Client: The site on this bacterial EthD domain-containing protein mixes aromatic and aliphatic side chains with charged ones. How does a nanobody cover the greasy parts while accommodating the charges?

Target: MPRFRSFVIACALLATLPATSLAQAPAASTAAAPFVVEYYYKTRWGAFDEFKALFRKNHYPVLMKEQALGRILKVTVDYPVYHGTEDGRWDMRVTITFKDAATAFAPFDNSAILKELYPDKALFDKEEQRRFELLQAHWDLPVKAENLATWK

Starting nanobody: QVQLVESGGGLVQAGGSLRLSCTASGYTFSLYNHAWYRQAPGKERELVAAINKGGAIYYADSVKGRFTISRDNTKNTVSLQMDSLKPEDTAVYYCNAYTDPRDSLRFEIFWGQGTQVTVSS

Modelled complex:
């Protein structure tokens, strides 16, 4: 197997920047901007309550561990008030704000987190298999926000 | 058996172009995210570009505007078009495939063996 080691970030070299005030600069000017992804879940008809329960039990705590590590800045969930057409239907949307795009796209081995949270591995594996079986479709959509004040 | 086979590396003059290709087998290609990494002598392996299973793309700042990642789910290939090459781009380039456990059953990662890219000044 190829050996790959920790990424070395040379952030310490920024000490040469001028001591000018940046109080008016937009927050995104010097660091990578947070990266937002919307995760859509379309469950099989009649399966949503079971899917949500399994998500809350077996997935949400993992996201909270990633938030505690600083990889995720915010997690929100939305439900549609009305069903759209079947072609456009989704039943739950989870929006995750990652620290940056590099974090969102980098592989992340969560096995240590899973071992800590779910010592009954066989039960966890069975319930996660079930959670995915309850989905008709699942997709993710990175999004960019625009500050509409710039439209003036 | 999972295999990722890189091709298209070689020697090129600064300012030139190369196209790397990675052909995958042994897994359902469309369900995986894919990336190109590189490792120069004496440096850590770094993420160059990634394309997730939905087609969203990331580029490292050092290659934005010069490199283009793409995937072809019908040919099970991921490609990296590298234009305006610089001596700093000299490295072994690795193809990889991985899952995001937020939308897959488990974390998995597979690596190719790498292909050398050398950019002469």
């Amino acid at each position: 197997m190829p050996r790959f080691r920790s990424f070395v970030i040379a952030c310490a070299l920024l000490a040469t920047l001028p001591a000018t005030s940046l109080a008016q600069a937009p927050a995104a000017s010097t660091a990578a901007a947070p990266f937002v992804v919307e995760y859509y879940y379309k469950t099989r008809w009649g399966a949503f309550d079971e899917f949500k329960a399994l998500f809350r039990k077996n997935h949400y705590p993992v996201l909270m561990k990633e938030q505690a590590l600083g990889r995720i800045l915010k997690v929100t969930v939305d439900y549609p008030v009305y069903h759209g057409t079947e072609d456009g239907r989704w039943d739950m949307r989870v929006t995750i704000t990652f620290k940056d795009a590099a974090t969102a796209f980098a592989p992340f081995d969560n096995s240590a987190i899973l071992k800590e949270l779910y010592p009954d591995k066989a039960l966890f594996d069975k319930e996660e298999q079930r959670r995915f079986e309850l989905l008709q479709a699942h997709w993710d959509l990175p999004v960019k926000a625009e500050n509409l004040a710039t439209w003036k | 058996q999972v295999q990722l086979v890189e091709s298209g590396g070689g020697l090129v003059q600064a300012g030139g172009s190369l196209r790397l290709s990675c052909t995958a087998s042994g897994y359902t290609f469309s369900l995986y995210n894919h990336a190109w990494y590189r490792q120069a002598p004496g440096k850590e392996r770094e993420l160059v570009a990634a394309i997730n299973k939905g087609g969203a793309i990331y580029y490292a700042d050092s290659v934005k505007g010069r490199f283009t990642i793409s995937r072809d789910n019908t040919k099970n290939t991921v490609s990296l078009q590298m234009d305006s090459l610089k001596p700093e781009d000299t490295a072994v380039y690795y193809c990889n495939a991985y899952t995001d456990p937020r939308d897959s059953l488990r974390f998995e990662i597979f690596w190719g063996q790498g292909t050398q890219v050398t950019v002469s000044s």

Consultant: We can compare swaps in the nanobody, numbered sequentially along each chain, against a baseline, the best design so far. All structures and binding effects here are computed and would need testing at the bench.

Client: What about Asp103→Lys/Leu105→Val in CDR3? Asp103 sits near the target's like-charged Asp140, and Leu105 touches its Glu128 and Phe132.

Consultant: The pair is predicted to impair binding. Lys103 forms a salt bridge with Asp140 and meets the target's Tyr39 and His138, while Val105 keeps leucine's partners. Those contacts don't explain the loss.

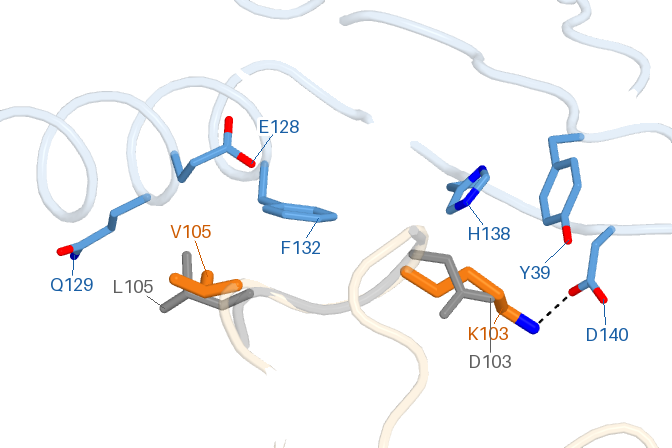
Asp103→Lys/Leu105→Val near target Asp140 and Phe132, with old side chains gray, new ones orange and target residues blue. These views use one predicted model apiece and draw its polar contacts as dashes; the description keeps to bonds found in a majority of the models.

Client: And Phe107→Pro? That CDR3 ring lies against the target's loop at Pro107, Phe108 and Asp109.

Consultant: Expect a weaker binder. Proline only grazes the target's Asn110, probably lacking the reach to cover that loop.

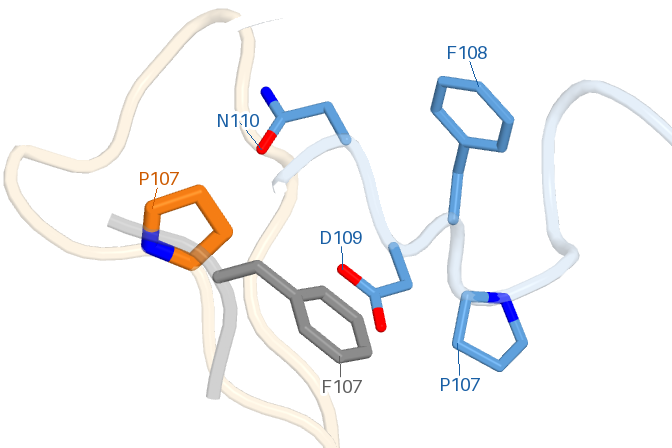
Phe107→Pro beside target residues Pro107 through Asn110.

Client: In CDR2, Ala50 and Tyr58 both touch the target's Phe105, and Tyr58 also its Ala101 and Ala102. What does Ala50→Thr/Tyr58→Met do?

Consultant: It is predicted to impair binding. The nanobody shifts, Thr50 hardly reaches Phe105, and Met58 misses Ala102. Poorer coverage of this nonpolar helix may be why.

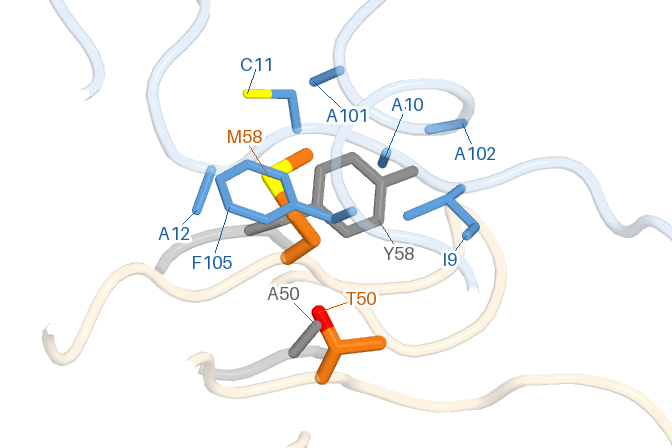
Ala50→Thr/Tyr58→Met with target Ala101, Ala102 and Phe105.

Client: CDR3's Pro101 rests on the target's Asn110. How does Pro101→Asp fare?

Consultant: This variant is expected to bind more weakly. Aspartate hydrogen-bonds to Asn110 but lies near the target's Glu66, and the pose moves. Repulsion or lost loop rigidity could outweigh the new bond.

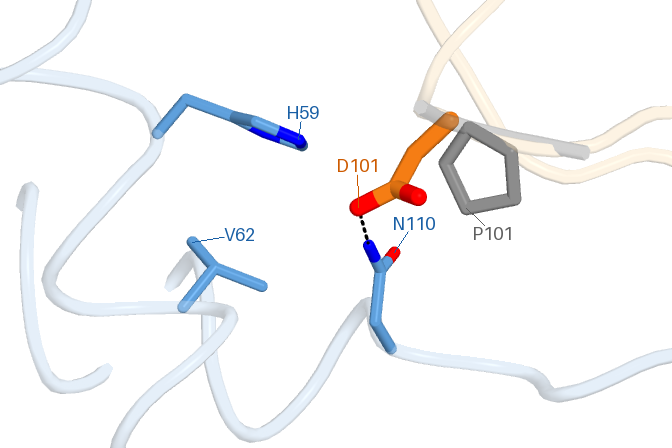
Pro101→Asp near target His59, Val62 and Asn110, with the old binder laid onto the new pose.

Client: Take Tyr58→Leu/Arg102→His, still from the starting design. Tyr58 covers that helix. Arg102 touches the target's His59, Leu63 and Phe98 and salt-bridges its Glu66, close to its Arg71.

Consultant: Together they are predicted to improve binding, and become the baseline. Leu58 keeps all of tyrosine's partners. His102 hydrogen-bonds to Glu66 and nestles against the target's Tyr39, Ile96 and Phe98. Removing the positive charge near Arg71 may help, though either swap could be responsible.

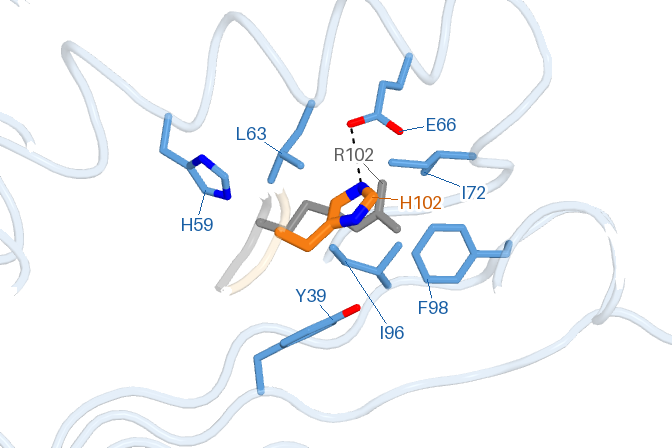
Arg102→His among target Tyr39, Glu66, Ile96 and Phe98.

Client: What of Ala56→Ser/Leu105→Pro? CDR2's Ala56 touches the target's Phe105, and Leu105 its Glu128 and Phe132.

Consultant: We expect a stronger binder, so both swaps carry forward. They keep those partners while the pose shifts. Proline may stiffen CDR3 usefully, but its effect isn't separated from serine's.

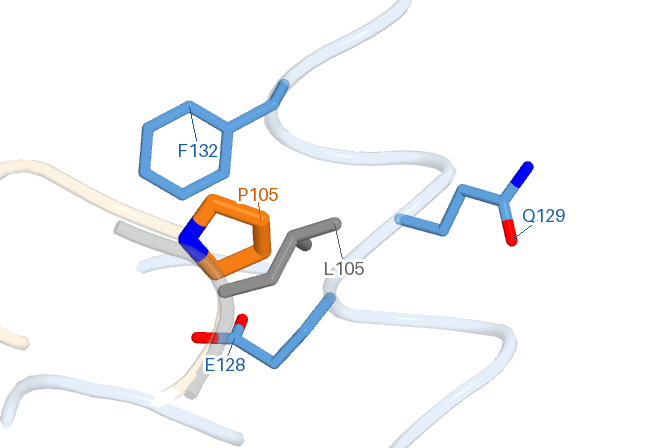
Leu105→Pro beside target Glu128, Gln129 and Phe132.

Client: Then Asn52→Tyr/Leu58→His? CDR2's Asn52 now just brushes the target's Phe105 and Pro142, and Leu58 covers the helix.

Consultant: Binding is predicted to be impaired. Tyr52 meets Phe105 and hydrogen-bonds to the backbone of the target's Ala104, while His58 keeps leucine's contacts. Histidine may be too polar for that patch.

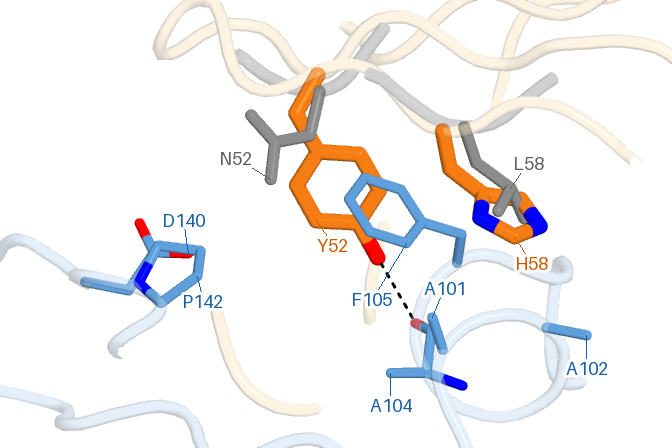
Asn52→Tyr/Leu58→His near target Ala101, Ala102, Ala104 and Phe105.

Client: Consider His102→Ser/Asp103→Phe. His102 contacts the target's Tyr39, Glu66 and Phe98, and Asp103 now lies against its Tyr39, His138 and Asp140.

Consultant: That is expected to be a much weaker binder. Ser102 retains only Tyr39, and Phe103 only His138. Losing the Glu66 hydrogen bond and much of the packing plausibly accounts for it.

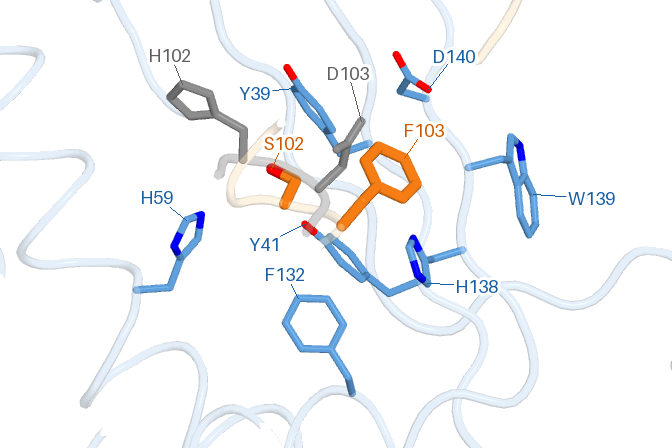
His102→Ser/Asp103→Phe near target Tyr39, His138 and Asp140.

Client: And Ile57→Val/Tyr98→Ile? CDR2's Ile57 skims the target's Phe105. CDR3's Tyr98 hydrogen-bonds to that residue's backbone and touches both it and the target's Pro107.

Consultant: The pair is predicted to impair binding severely. Val57 has no lasting contact, Ile98 keeps only Pro107, and the nanobody repositions. Isoleucine lacks the hydroxyl for that bond, which is the likelier cause, though unproven.

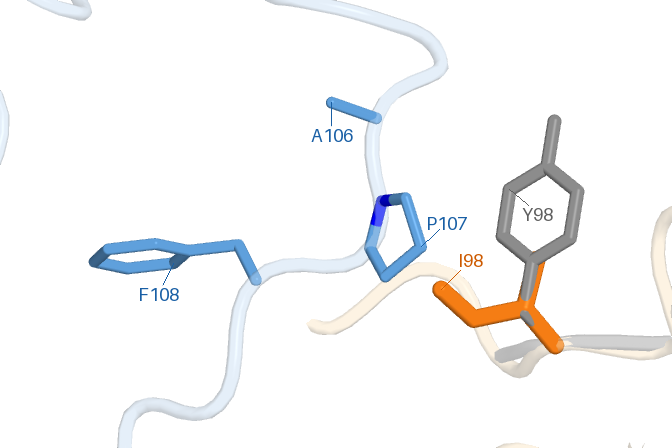
Tyr98→Ile near target Ala106, Pro107 and Phe108, with the old binder laid onto the new pose.

Client: How about Asp103→Leu/Pro105→Tyr? Asp103 faces the target's Tyr39, His138 and Asp140, and Pro105 its Glu128 and Phe132.

Consultant: A weaker binder is expected. Both replacements keep those partners and the like-charge pairing disappears, so the cause is unclear. One clue is that the nanobody's Pro101 loses the target's Asn110.

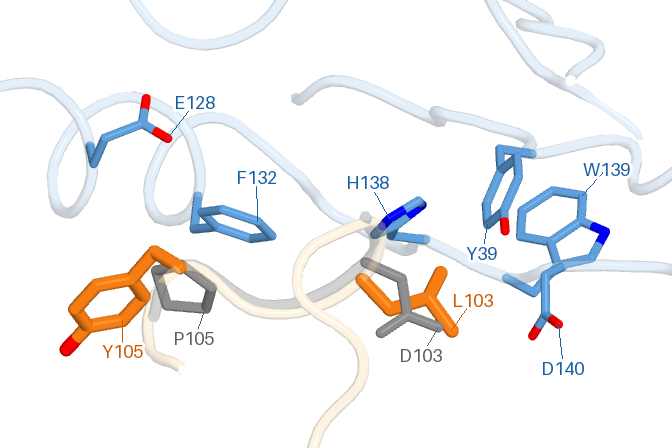
Asp103→Leu/Pro105→Tyr near target Tyr39, Glu128, Phe132, His138 and Asp140.

Client: What happens with Ser56→Asp, where serine touches the target's Phe105?

Consultant: Predicted binding is essentially unchanged, and serine stays. Aspartate makes the same contact, suggesting this position tolerates a small charged group.

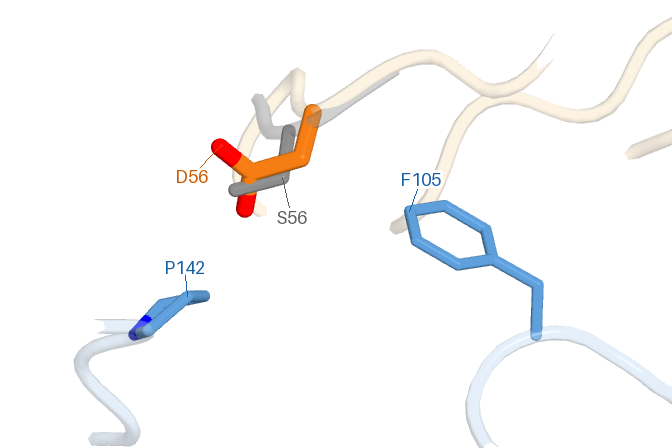
Ser56→Asp beside target Phe105 and Pro142.

Client: And Asp103→Asn, at the position facing the target's Tyr39, His138 and Asp140?

Consultant: This swap is predicted to improve binding and joins the baseline. Asn103 gives up Tyr39 and His138 but hydrogen-bonds to Asp140. A similarly sized neutral amide probably turns repulsion into attraction without adding bulk.

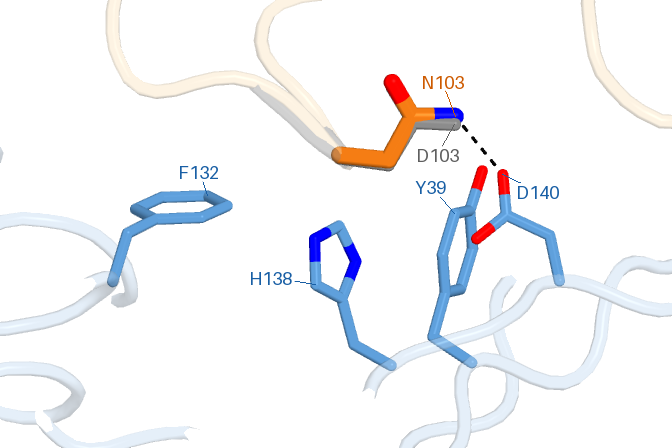
Asp103→Asn with target Tyr39, His138 and Asp140.

Client: Leu58 covers the target's Ala101, Ala102 and Phe105. What does Leu58→Asp give?

Consultant: A far weaker binder, by prediction. Aspartate holds only Phe105. Its charge likely prefers water to a nonpolar surface that offers it no partner.

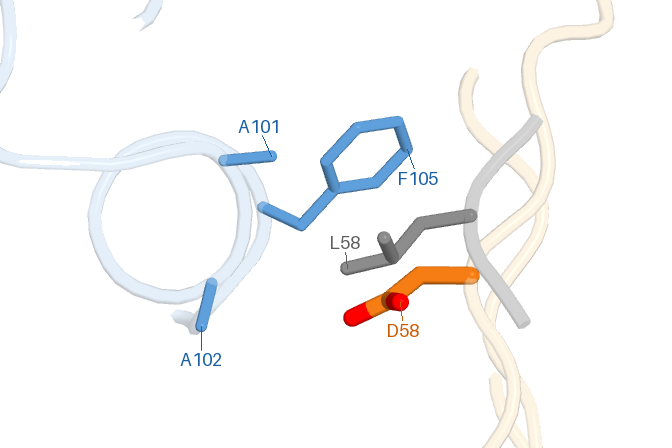
Leu58→Asp beside target Ala101, Ala102 and Phe105.

Client: What about Phe107→Leu, where the ring spans the target's Pro107, Phe108 and Asp109?

Consultant: It is predicted to impair binding sharply. Leucine reaches only Asp109, and the nanobody's Pro101 and Asn103 lose packing too. Being hydrophobic seems insufficient here without the broad ring.

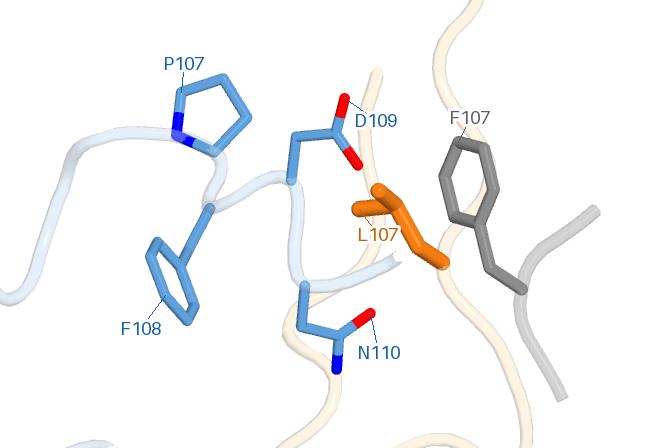
Phe107→Leu beside target residues Pro107 through Asn110.

Client: And Ser56→Ile/Pro105→Ala? Ser56 touches the target's Phe105, and Pro105 its Glu128 and Phe132.

Consultant: This variant is expected to be a much weaker binder. Ile56 keeps Phe105, Ala105 loses Glu128, and the pose changes. A looser CDR3 or extra bulk in CDR2 could be responsible.

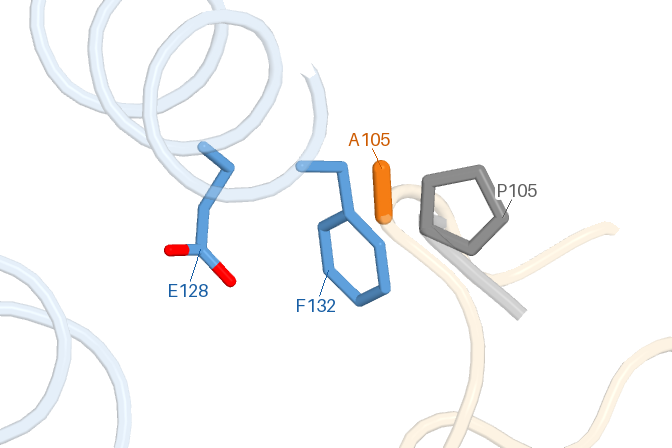
Pro105→Ala near target Glu128 and Phe132, with the old binder laid onto the new pose.

Client: Which design comes out best overall?

Consultant: The one carrying Ala56→Ser/Tyr58→Leu/Arg102→His/Asp103→Asn/Leu105→Pro. It is expected to be a far stronger binder than the start, and its interface is modelled with confidence.

Final nanobody: QVQLVESGGGLVQAGGSLRLSCTASGYTFSLYNHAWYRQAPGKERELVAAINKGGSILYADSVKGRFTISRDNTKNTVSLQMDSLKPEDTAVYYCNAYTDPHNSPRFEIFWGQGTQVTVSS

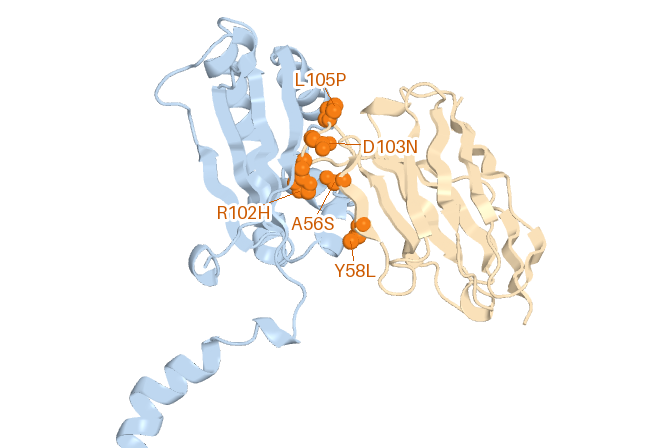
The final complex, target pale blue and binder pale orange, with side chains that differ from the start as orange spheres.

Client: So what does this target want from a binder?

Consultant: The predictions favor nonpolar coverage of the target's Ala101, Ala102 and Phe105 by the nanobody's Leu58, with a small residue at position 56. Along the adjoining loop they favor the nanobody's aromatic Phe107, plus Tyr98 for its backbone hydrogen bond, with Ile109 and Pro101 adding contact.

At the acidic spots they favor compact hydrogen-bonding partners: the nanobody's His102 for the target's Glu66, and Asn103 for its Asp140. The nanobody's Pro105 sits against the target's Glu128 and Phe132. The case for His102, Pro105 and Tyr98 rests on paired swaps, so it is less certain.

They argue against aspartate at nanobody positions 58, 101 and 103, against shrinking its Phe107, and against assuming that a new salt bridge or hydrogen bond is enough.